Student: The site on this tetratricopeptide repeat protein from Providencia is a helical surface where leucines, isoleucines and valine lie among charged and amide side chains. How does a binder cover the greasy groups while accommodating their polar neighbours?

The target is: MEENDANEALNWALKSAEQGCAKSQFVTGLLYYDINGPEPNWFKAFEWIEKSANNGLPHAQAMLGFMYQHGQAVAQNKIKAKQLYEAAIEQQNEDGYNYLGKMYESGDGIPIDKQKAQLLFAQEKIARVLTIINNNNYPCQQNEISH

The starting minibinder is: MAKKKSKKSKSSSGSLIDFLEDLFEELLSLPPDEYKKLVKDLAKLVIKDKKKKKKKGGNTSDYDEALKQFKKFLKKN

Predicted structure:
Amino acid sequence: MEENDANEALNWALKSAEQGCAKSQFVTGLLYYDINGPEPNWFKAFEWIEKSANNGLPHAQAMLGFMYQHGQAVAQNKIKAKQLYEAAIEQQNEDGYNYLGKMYESGDGIPIDKQKAQLLFAQEKIARVLTIINNNNYPCQQNEISH
Amino acid sequence: MAKKKSKKSKSSSGSLIDFLEDLFEELLSLPPDEYKKLVKDLAKLVIKDKKKKKKKGGNTSDYDEALKQFKKFLKKN
Repeated sequence: MEENDANEALNWALKSAEQGCAKSQFVTGLLYYDINGPEPNWFKAFEWIEKSANNGLPHAQAMLGFMYQHGQAVAQNKIKAKQLYEAAIEQQNEDGYNYLGKMYESGDGIPIDKQKAQLLFAQEKIARVLTIINNNNYPCQQNEISH
Repeated sequence: MAKKKSKKSKSSSGSLIDFLEDLFEELLSLPPDEYKKLVKDLAKLVIKDKKKKKKKGGNTSDYDEALKQFKKFLKKN
């Protein structure tokens, strides 16, 4: 049973997040976001992810954009979502490229632009090149995070 | 734990080359002005990171292979 370990992880993340660490704020947000987590709560997730994004963490900016795009714990706002993905992209964040590319591909809150979508998907792959060179691992599109 | 116990490439260059081939195929669906700029910008990033890796005494052969593939792509296309 992982509940005690998950509660301890949340406790540690909260302590560091309260001290202003952007990565810990993001981790804390993810722990509240996870429906199978120790204390699922999308409103707390939004609060911590927003703090992390405001501290400039690109993964948090992309996640906050996703929450605005889908109206998770906040009124849906696809214009804000696009702006947050663009902020993550300024730091070459893979999720920022992917999510914005999908918005252009499907016309979700913005006019369809499949050429722009393809550019963004190519930039996603480009952002992974250095990871591959350094880790000698092929990035898996199966999303090992999909547990 | 590690869910992909597929065989590893005999060298890191093999896995890198496969990834770059997929990337180049996707890039060719873009206009030439766009894919050329992307490859040139990527080359600059790889050169910058190669310098950091070399300063730490690391192996830079994969960086050289990537840069070689970028040059081939730009010359061919």

Tutor: We can follow that by comparing each variant with the reference, the best design so far. All structures and outcomes here are predictions, with no measured affinities behind them.

Student: Does the binder edit D49V hurt binding?

Tutor: Yes, severely, in the prediction. D49, in the binder's second helix, rests against target L130. Valine might seem a natural partner for leucine, but the variant has no reliable docked position, so contacts cannot explain the loss.

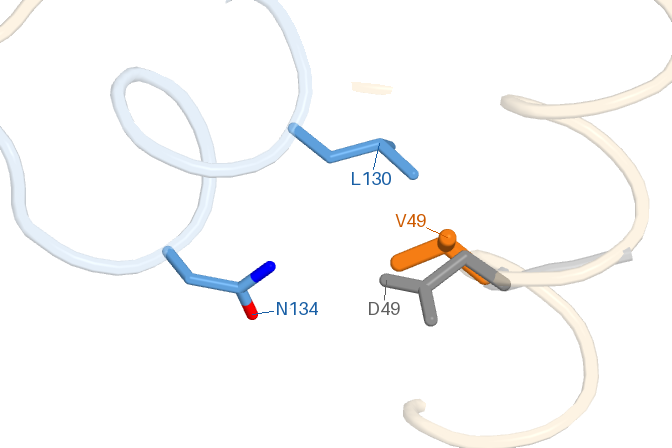
D49V laid onto the reference pose near target L130 and N134, with the old side chain gray, the new one orange and target residues blue. Dashes in these pictures mark polar contacts in a single prediction; a bond that most other predictions lack is treated as absent in the text.

Student: Is S15W likely to strengthen binding?

Tutor: No, probably neutral. Binder S15, in the first helix, only grazes target N136, and tryptophan finds no lasting partner, so its large ring apparently goes unused.

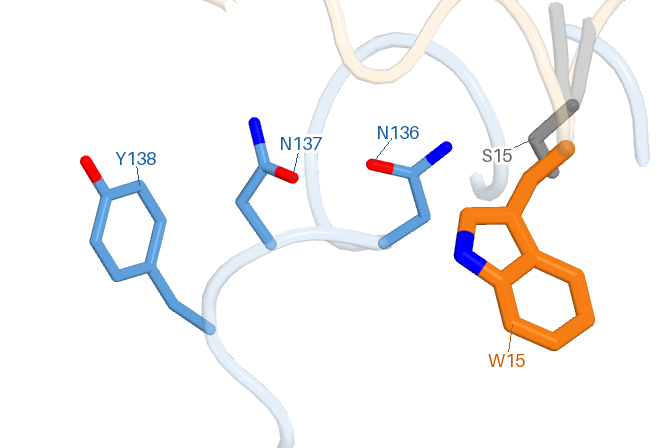
S15W with target N136, N137 and Y138.

Student: Does D22P improve binding?

Tutor: No, predicted binding is worse. Neither residue holds a steady target contact. Elsewhere, binder L20 gains target V129, and binder L42 replaces D49 against target L130. Proline lacks a backbone amide hydrogen and may distort the first helix.

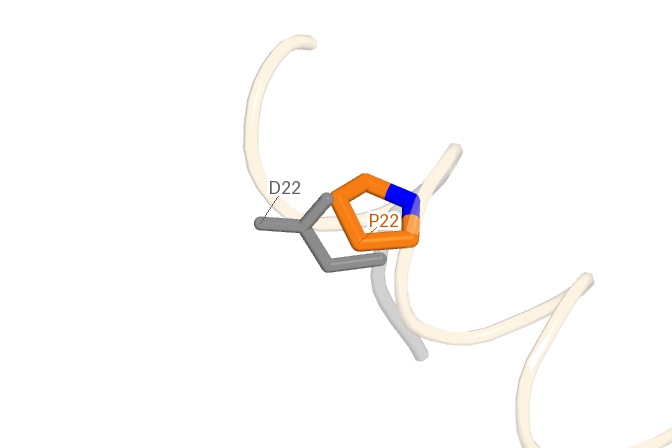
D22P, with the old binder laid onto the new pose and no target residue close enough to draw.

Student: How would you categorise L23Q with L42V?

Tutor: Strongly affinity-reducing, as modelled. Binder L23 lies against target K125 and I126, and binder L42 against I126 and V129. The variant has no dependable pose. Adding polarity and shortening a side chain could each spoil this greasy contact, but their effects cannot be separated.

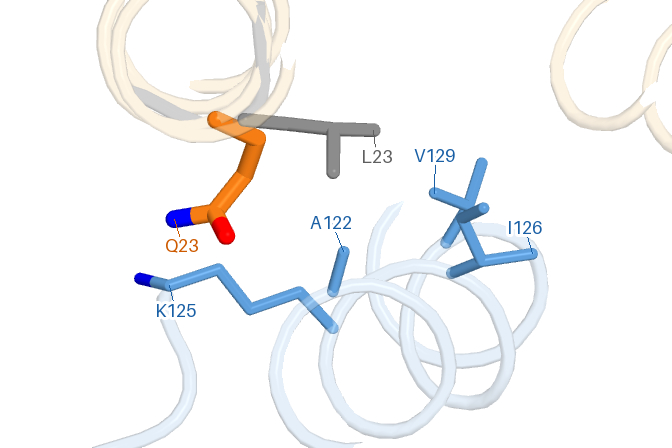
L23Q laid onto the reference pose beside target K125, I126 and V129.

Student: Is L27Q with L30I worth it?

Tutor: Probably not; predicted binding falls steeply. Binder L27 brushes target A122, while L30, in the following loop, covers target Q118 and L119. No convincing complex forms. Either glutamine's polarity or isoleucine's branching near the backbone might be responsible.

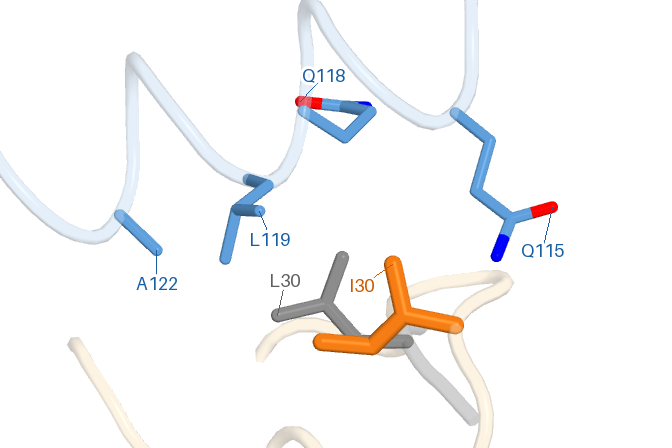
L30I laid onto the reference pose beside target Q118, L119 and A122.

Student: Does E26S with D62I hurt binding?

Tutor: No, the pair is predicted to help and becomes the reference. Binder E26 has a salt bridge to target K125 and a hydrogen bond to the A122 backbone. Serine simply rests against K125, while binder D22 takes over the bridge. In the third helix, D62 scarcely reaches target I133, whereas I62 settles against it. That nonpolar match is plausible, though neither edit can be credited alone.

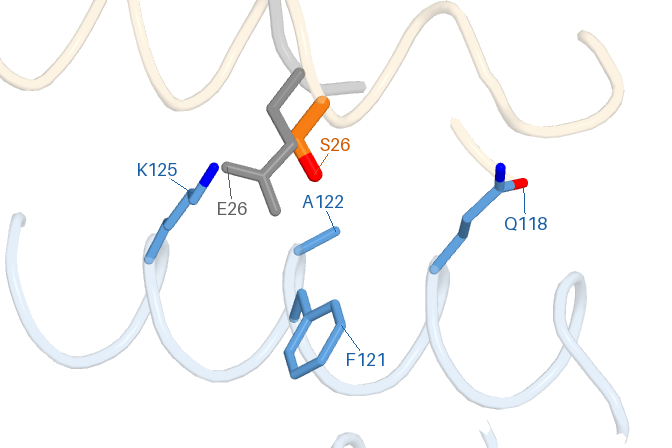
E26S with target Q118, F121, A122 and K125.

Student: Is S26G with L42I likely to strengthen binding?

Tutor: No, it probably weakens it. Glycine nearly loses serine's contact with target K125. Binder L42 now spans target I126 and L130, but isoleucine keeps only I126. Reduced coverage at either position could explain the decline.

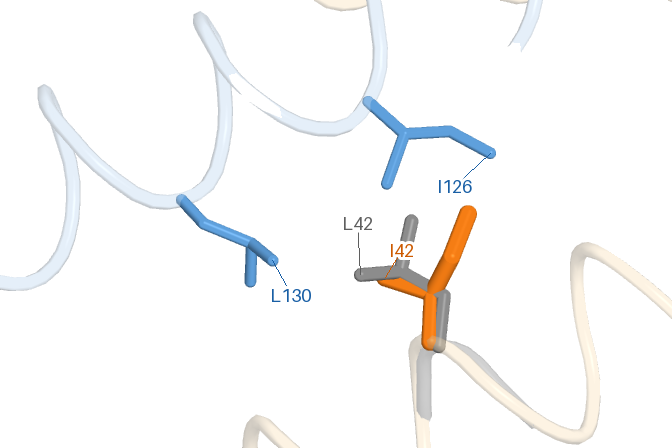
L42I near target I126 and L130, with the old binder laid onto the new pose.

Student: Does D49M with Y63P improve binding?

Tutor: No, computed binding is far worse. Binder D49 and Y63 hydrogen-bond to target N134, and Y63 also leans on I133. The variant has no trustworthy pose. The edits remove those polar groups, and proline may also disrupt the third helix.

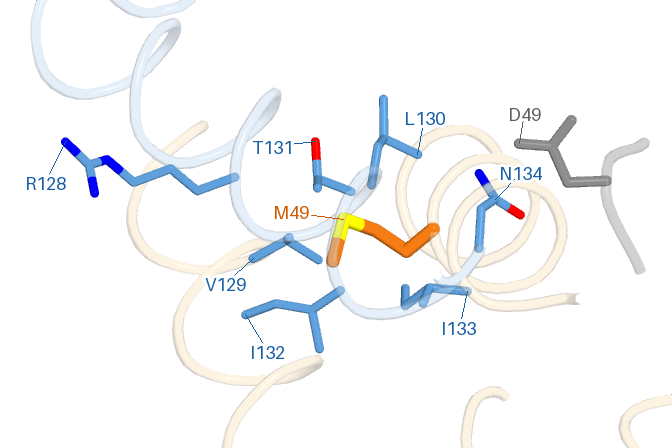
D49M laid onto the reference pose near target L130, I133 and N134.

Student: How would you categorise S29T with D49V?

Tutor: Affinity-neutral in the prediction. At the end of the binder's first helix, threonine meets target Q118 more fully than serine does. V49 gives up the hydrogen bond to target N134 and only skims it and I133. The pose shifts, binder L16 and I62 leave I133, and Y63 loses its hydrogen bond. D49V's cost evidently depends on the surrounding sequence.

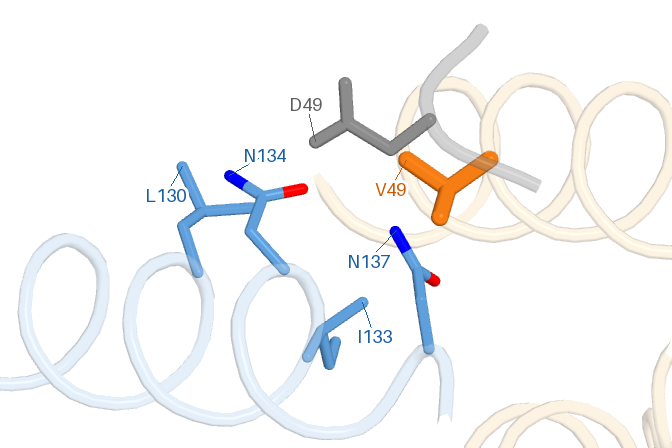
D49V with target L130, I133, N134 and N137.

Student: Is S29K worth it?

Tutor: Probably, yes. A gain in binding is predicted, and this becomes the reference. Binder S29 hardly reaches target Q118, while lysine lies against it, although binder S26 loses its K125 contact. A long side chain with a polar tip may suit that glutamine.

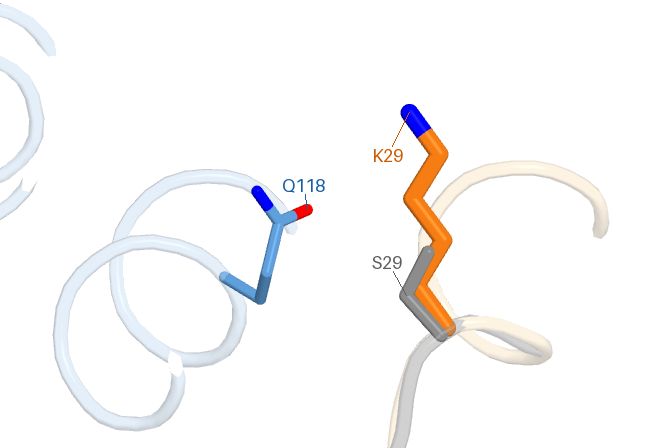
S29K near target Q118, with the old binder laid onto the new pose.

Student: Does K10L with L30W hurt binding?

Tutor: Yes, predicted binding drops sharply. Binder K10 is a loop residue without a steady target partner, whereas L30 covers target Q118 and L119. The variant finds no reliable placement. Tryptophan may be too bulky there, though K10L could contribute.

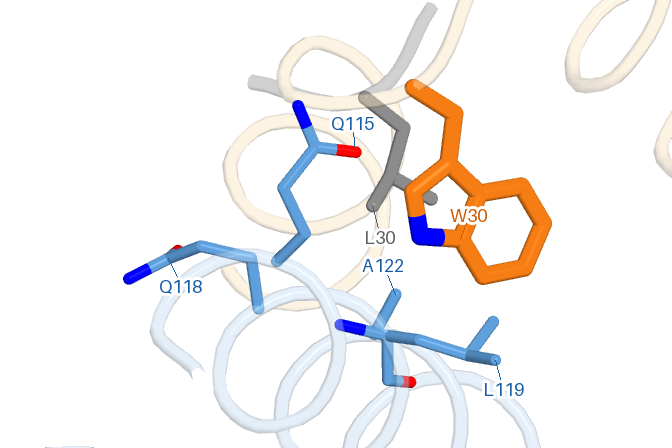
L30W laid onto the reference pose beside target Q118, L119 and A122.

Student: Is S12M likely to strengthen binding?

Tutor: No, probably neutral. Early in the binder's first helix, neither serine nor methionine stays in contact with the target, so the added nonpolar surface seems to have nothing to cover.

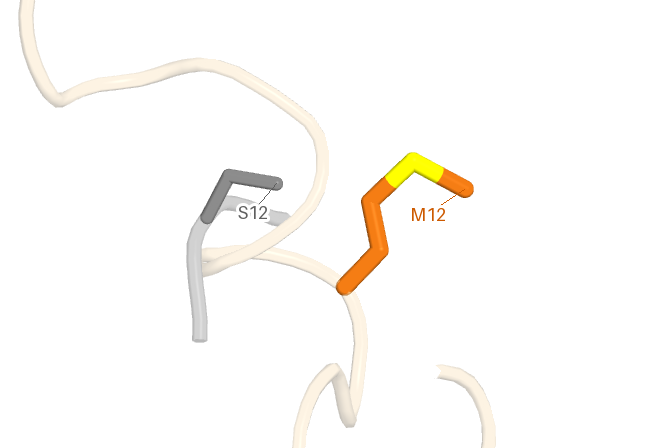
S12M, with the old binder laid onto the new pose and no target residue close enough to draw.

Student: Does K29L improve binding?

Tutor: No, modelled binding is much worse. Leucine keeps only a glancing contact with target Q118 and may match its amide less well than lysine. Binder S26 regains K125, but far away, binder I62 leaves target I133 and Y63 loses its hydrogen bond to N134.

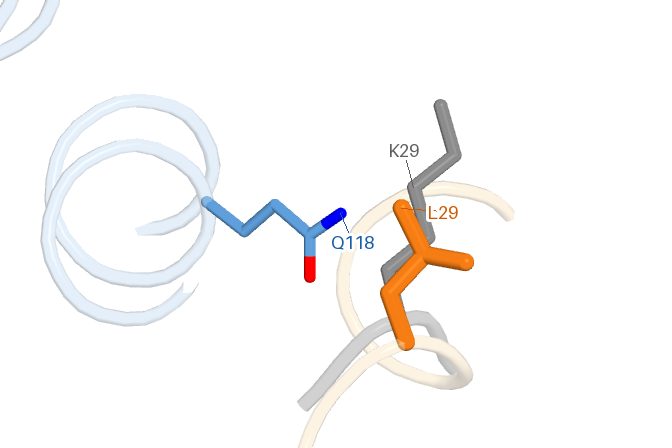
K29L near target Q118, with the old binder laid onto the new pose.

Student: How would you categorise L23W?

Tutor: Strongly affinity-reducing, by prediction. Binder L23 now nestles against target K125, I126 and V129. With tryptophan, no credible pose emerges, suggesting that its rigid double ring does not fit.

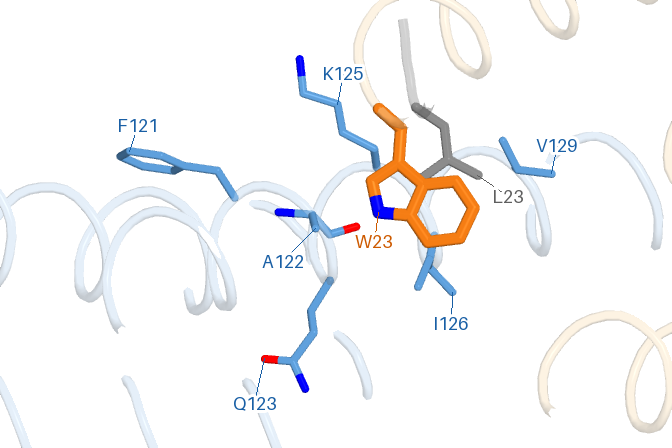
L23W laid onto the reference pose beside target K125, I126 and V129.

Student: Is F19A worth it?

Tutor: Probably, yes. Predicted binding improves, making this the reference. Binder F19, in the first helix, lies on target R128 and I132, while alanine just brushes V129 and I132. Binder L16 gains I132, and D22 loses its K125 salt bridge. Removing the ring may let the helix sit more comfortably, though the contacts alone do not establish that.

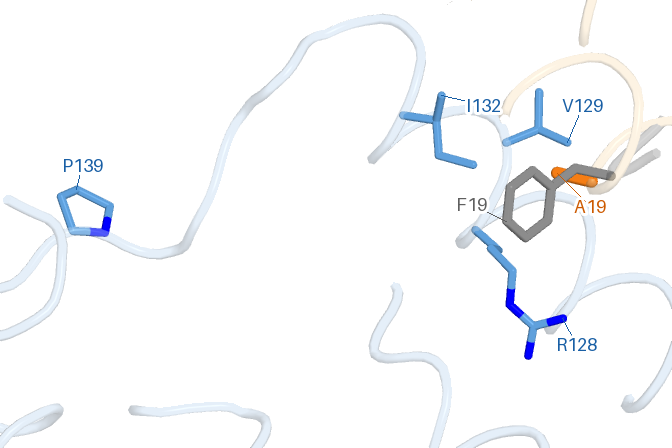
F19A with target R128, V129 and I132.

Student: Does L23F hurt binding?

Tutor: Yes, by a wide predicted margin. Phenylalanine keeps leucine's contacts with target K125 and I126 but misses V129. Binder L38 gains target L119, while binder L45 loses L130. Shape seems to matter here as well as hydrophobicity.

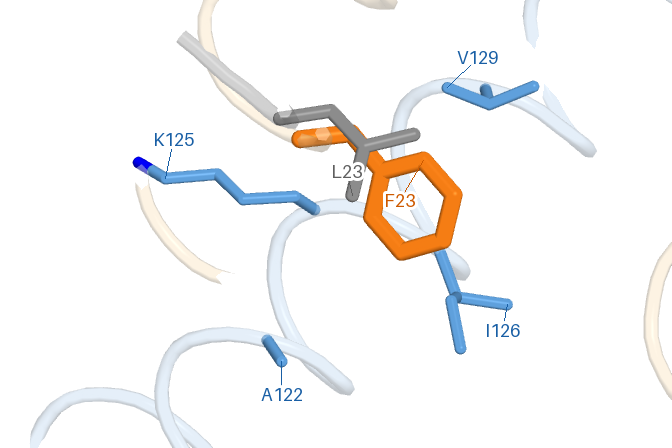
L23F with target A122, K125, I126 and V129.

Student: Is L38I with A66V likely to strengthen binding?

Tutor: No, probably neutral. In the binder's second helix, L38 rests on target I126, whereas isoleucine only skims it and L119. In the third, valine keeps alanine's contact with target I133. Binder A19 gains R128, but L16 leaves I133, and D49 and Y63 lose their hydrogen bonds to N134. The contacts do not explain why this costs so little.

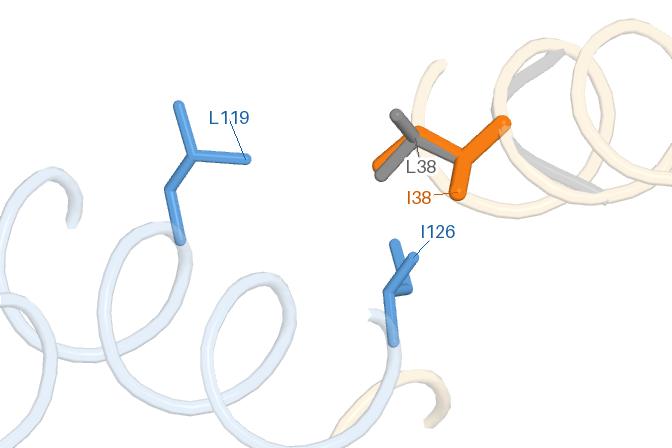
L38I near target L119 and I126, with the old binder laid onto the new pose.

Student: Does L23G improve binding?

Tutor: No, expected binding is far worse. Glycine leaves target I126 and V129 and scarcely meets K125. Binder D22 recovers its salt bridge, but L16 loses target I132, L45 loses L130, and S26 loses the hydrogen bond it makes to the A122 backbone in the reference. Together with the aromatic variants, this suggests a space that leucine fills closely.

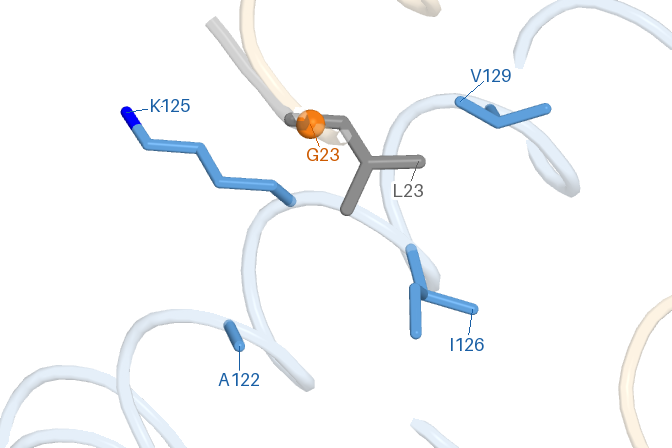
L23G with target A122, K125, I126 and V129.

Student: How would you categorise L30H with L42A?

Tutor: Affinity-reducing, as computed. Histidine keeps target Q118 but loses L119, and alanine keeps I126 but loses L130. The pose shifts: binder L38 reaches L119, D22 bridges to K125, and S26 trades its A122 hydrogen bond for contact with K125. Either lost leucine could account for the decline.

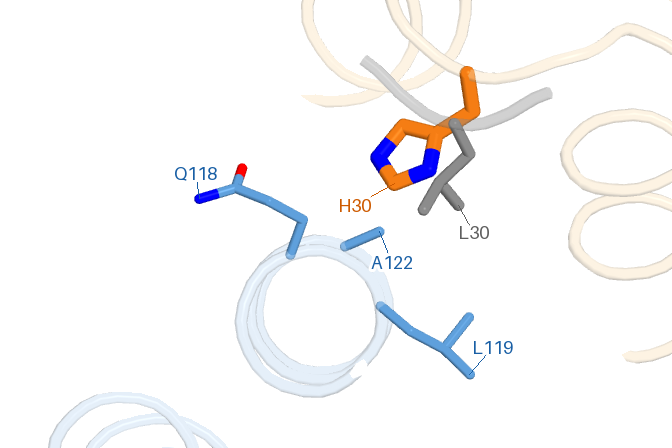
L30H with target Q118, L119 and A122.

Student: Which design is best overall?

Tutor: The one carrying F19A, E26S, S29K and D62I. Its modelled interface is confident, and it is predicted to bind far better than the start.

Its sequence is: MAKKKSKKSKSSSGSLIDALEDLFESLLKLPPDEYKKLVKDLAKLVIKDKKKKKKKGGNTSIYDEALKQFKKFLKKN

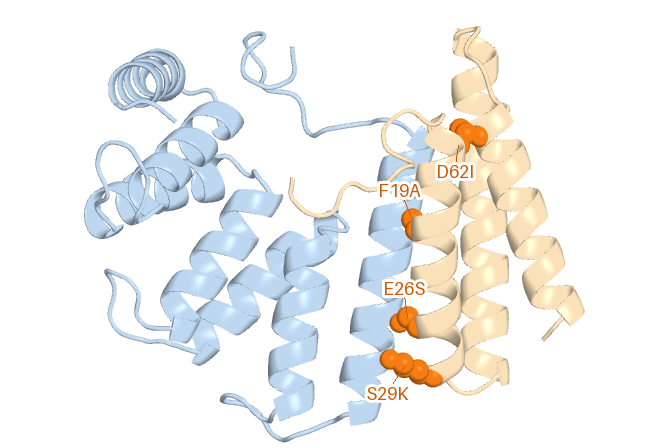
The whole final complex, with the target pale blue, the binder pale orange and side chains that differ from the start as orange spheres.

Student: What does this target want from a binder?

Tutor: The predictions favor well-fitted aliphatic side chains along its nonpolar stripe. Binder L23, against target K125, I126 and V129, has the clearest support. Binder L30 covers target L119, while L38, L42 and L45 cover I126 and L130, although edits at 30, 38 and 42 come only in pairs. Binder L20 meets target V129, L16 meets I132 and I133, and I62, Y63 and A66 gather around I133.

At the polar spots, they favor lysine at binder position 29 near target Q118, and are consistent with serine at 26 by the A122 backbone. Binder D49 and Y63 hydrogen-bond to target N134, though some variants lose those bonds at little predicted cost, and a salt bridge to K125 appears dispensable. Position 19 does better with alanine than phenylalanine.

They argue against aromatic rings or glycine at 23, leucine at 29 and proline within the first helix, and offer no reward for greasy side chains at 12 or 15, where there is no steady contact with the target.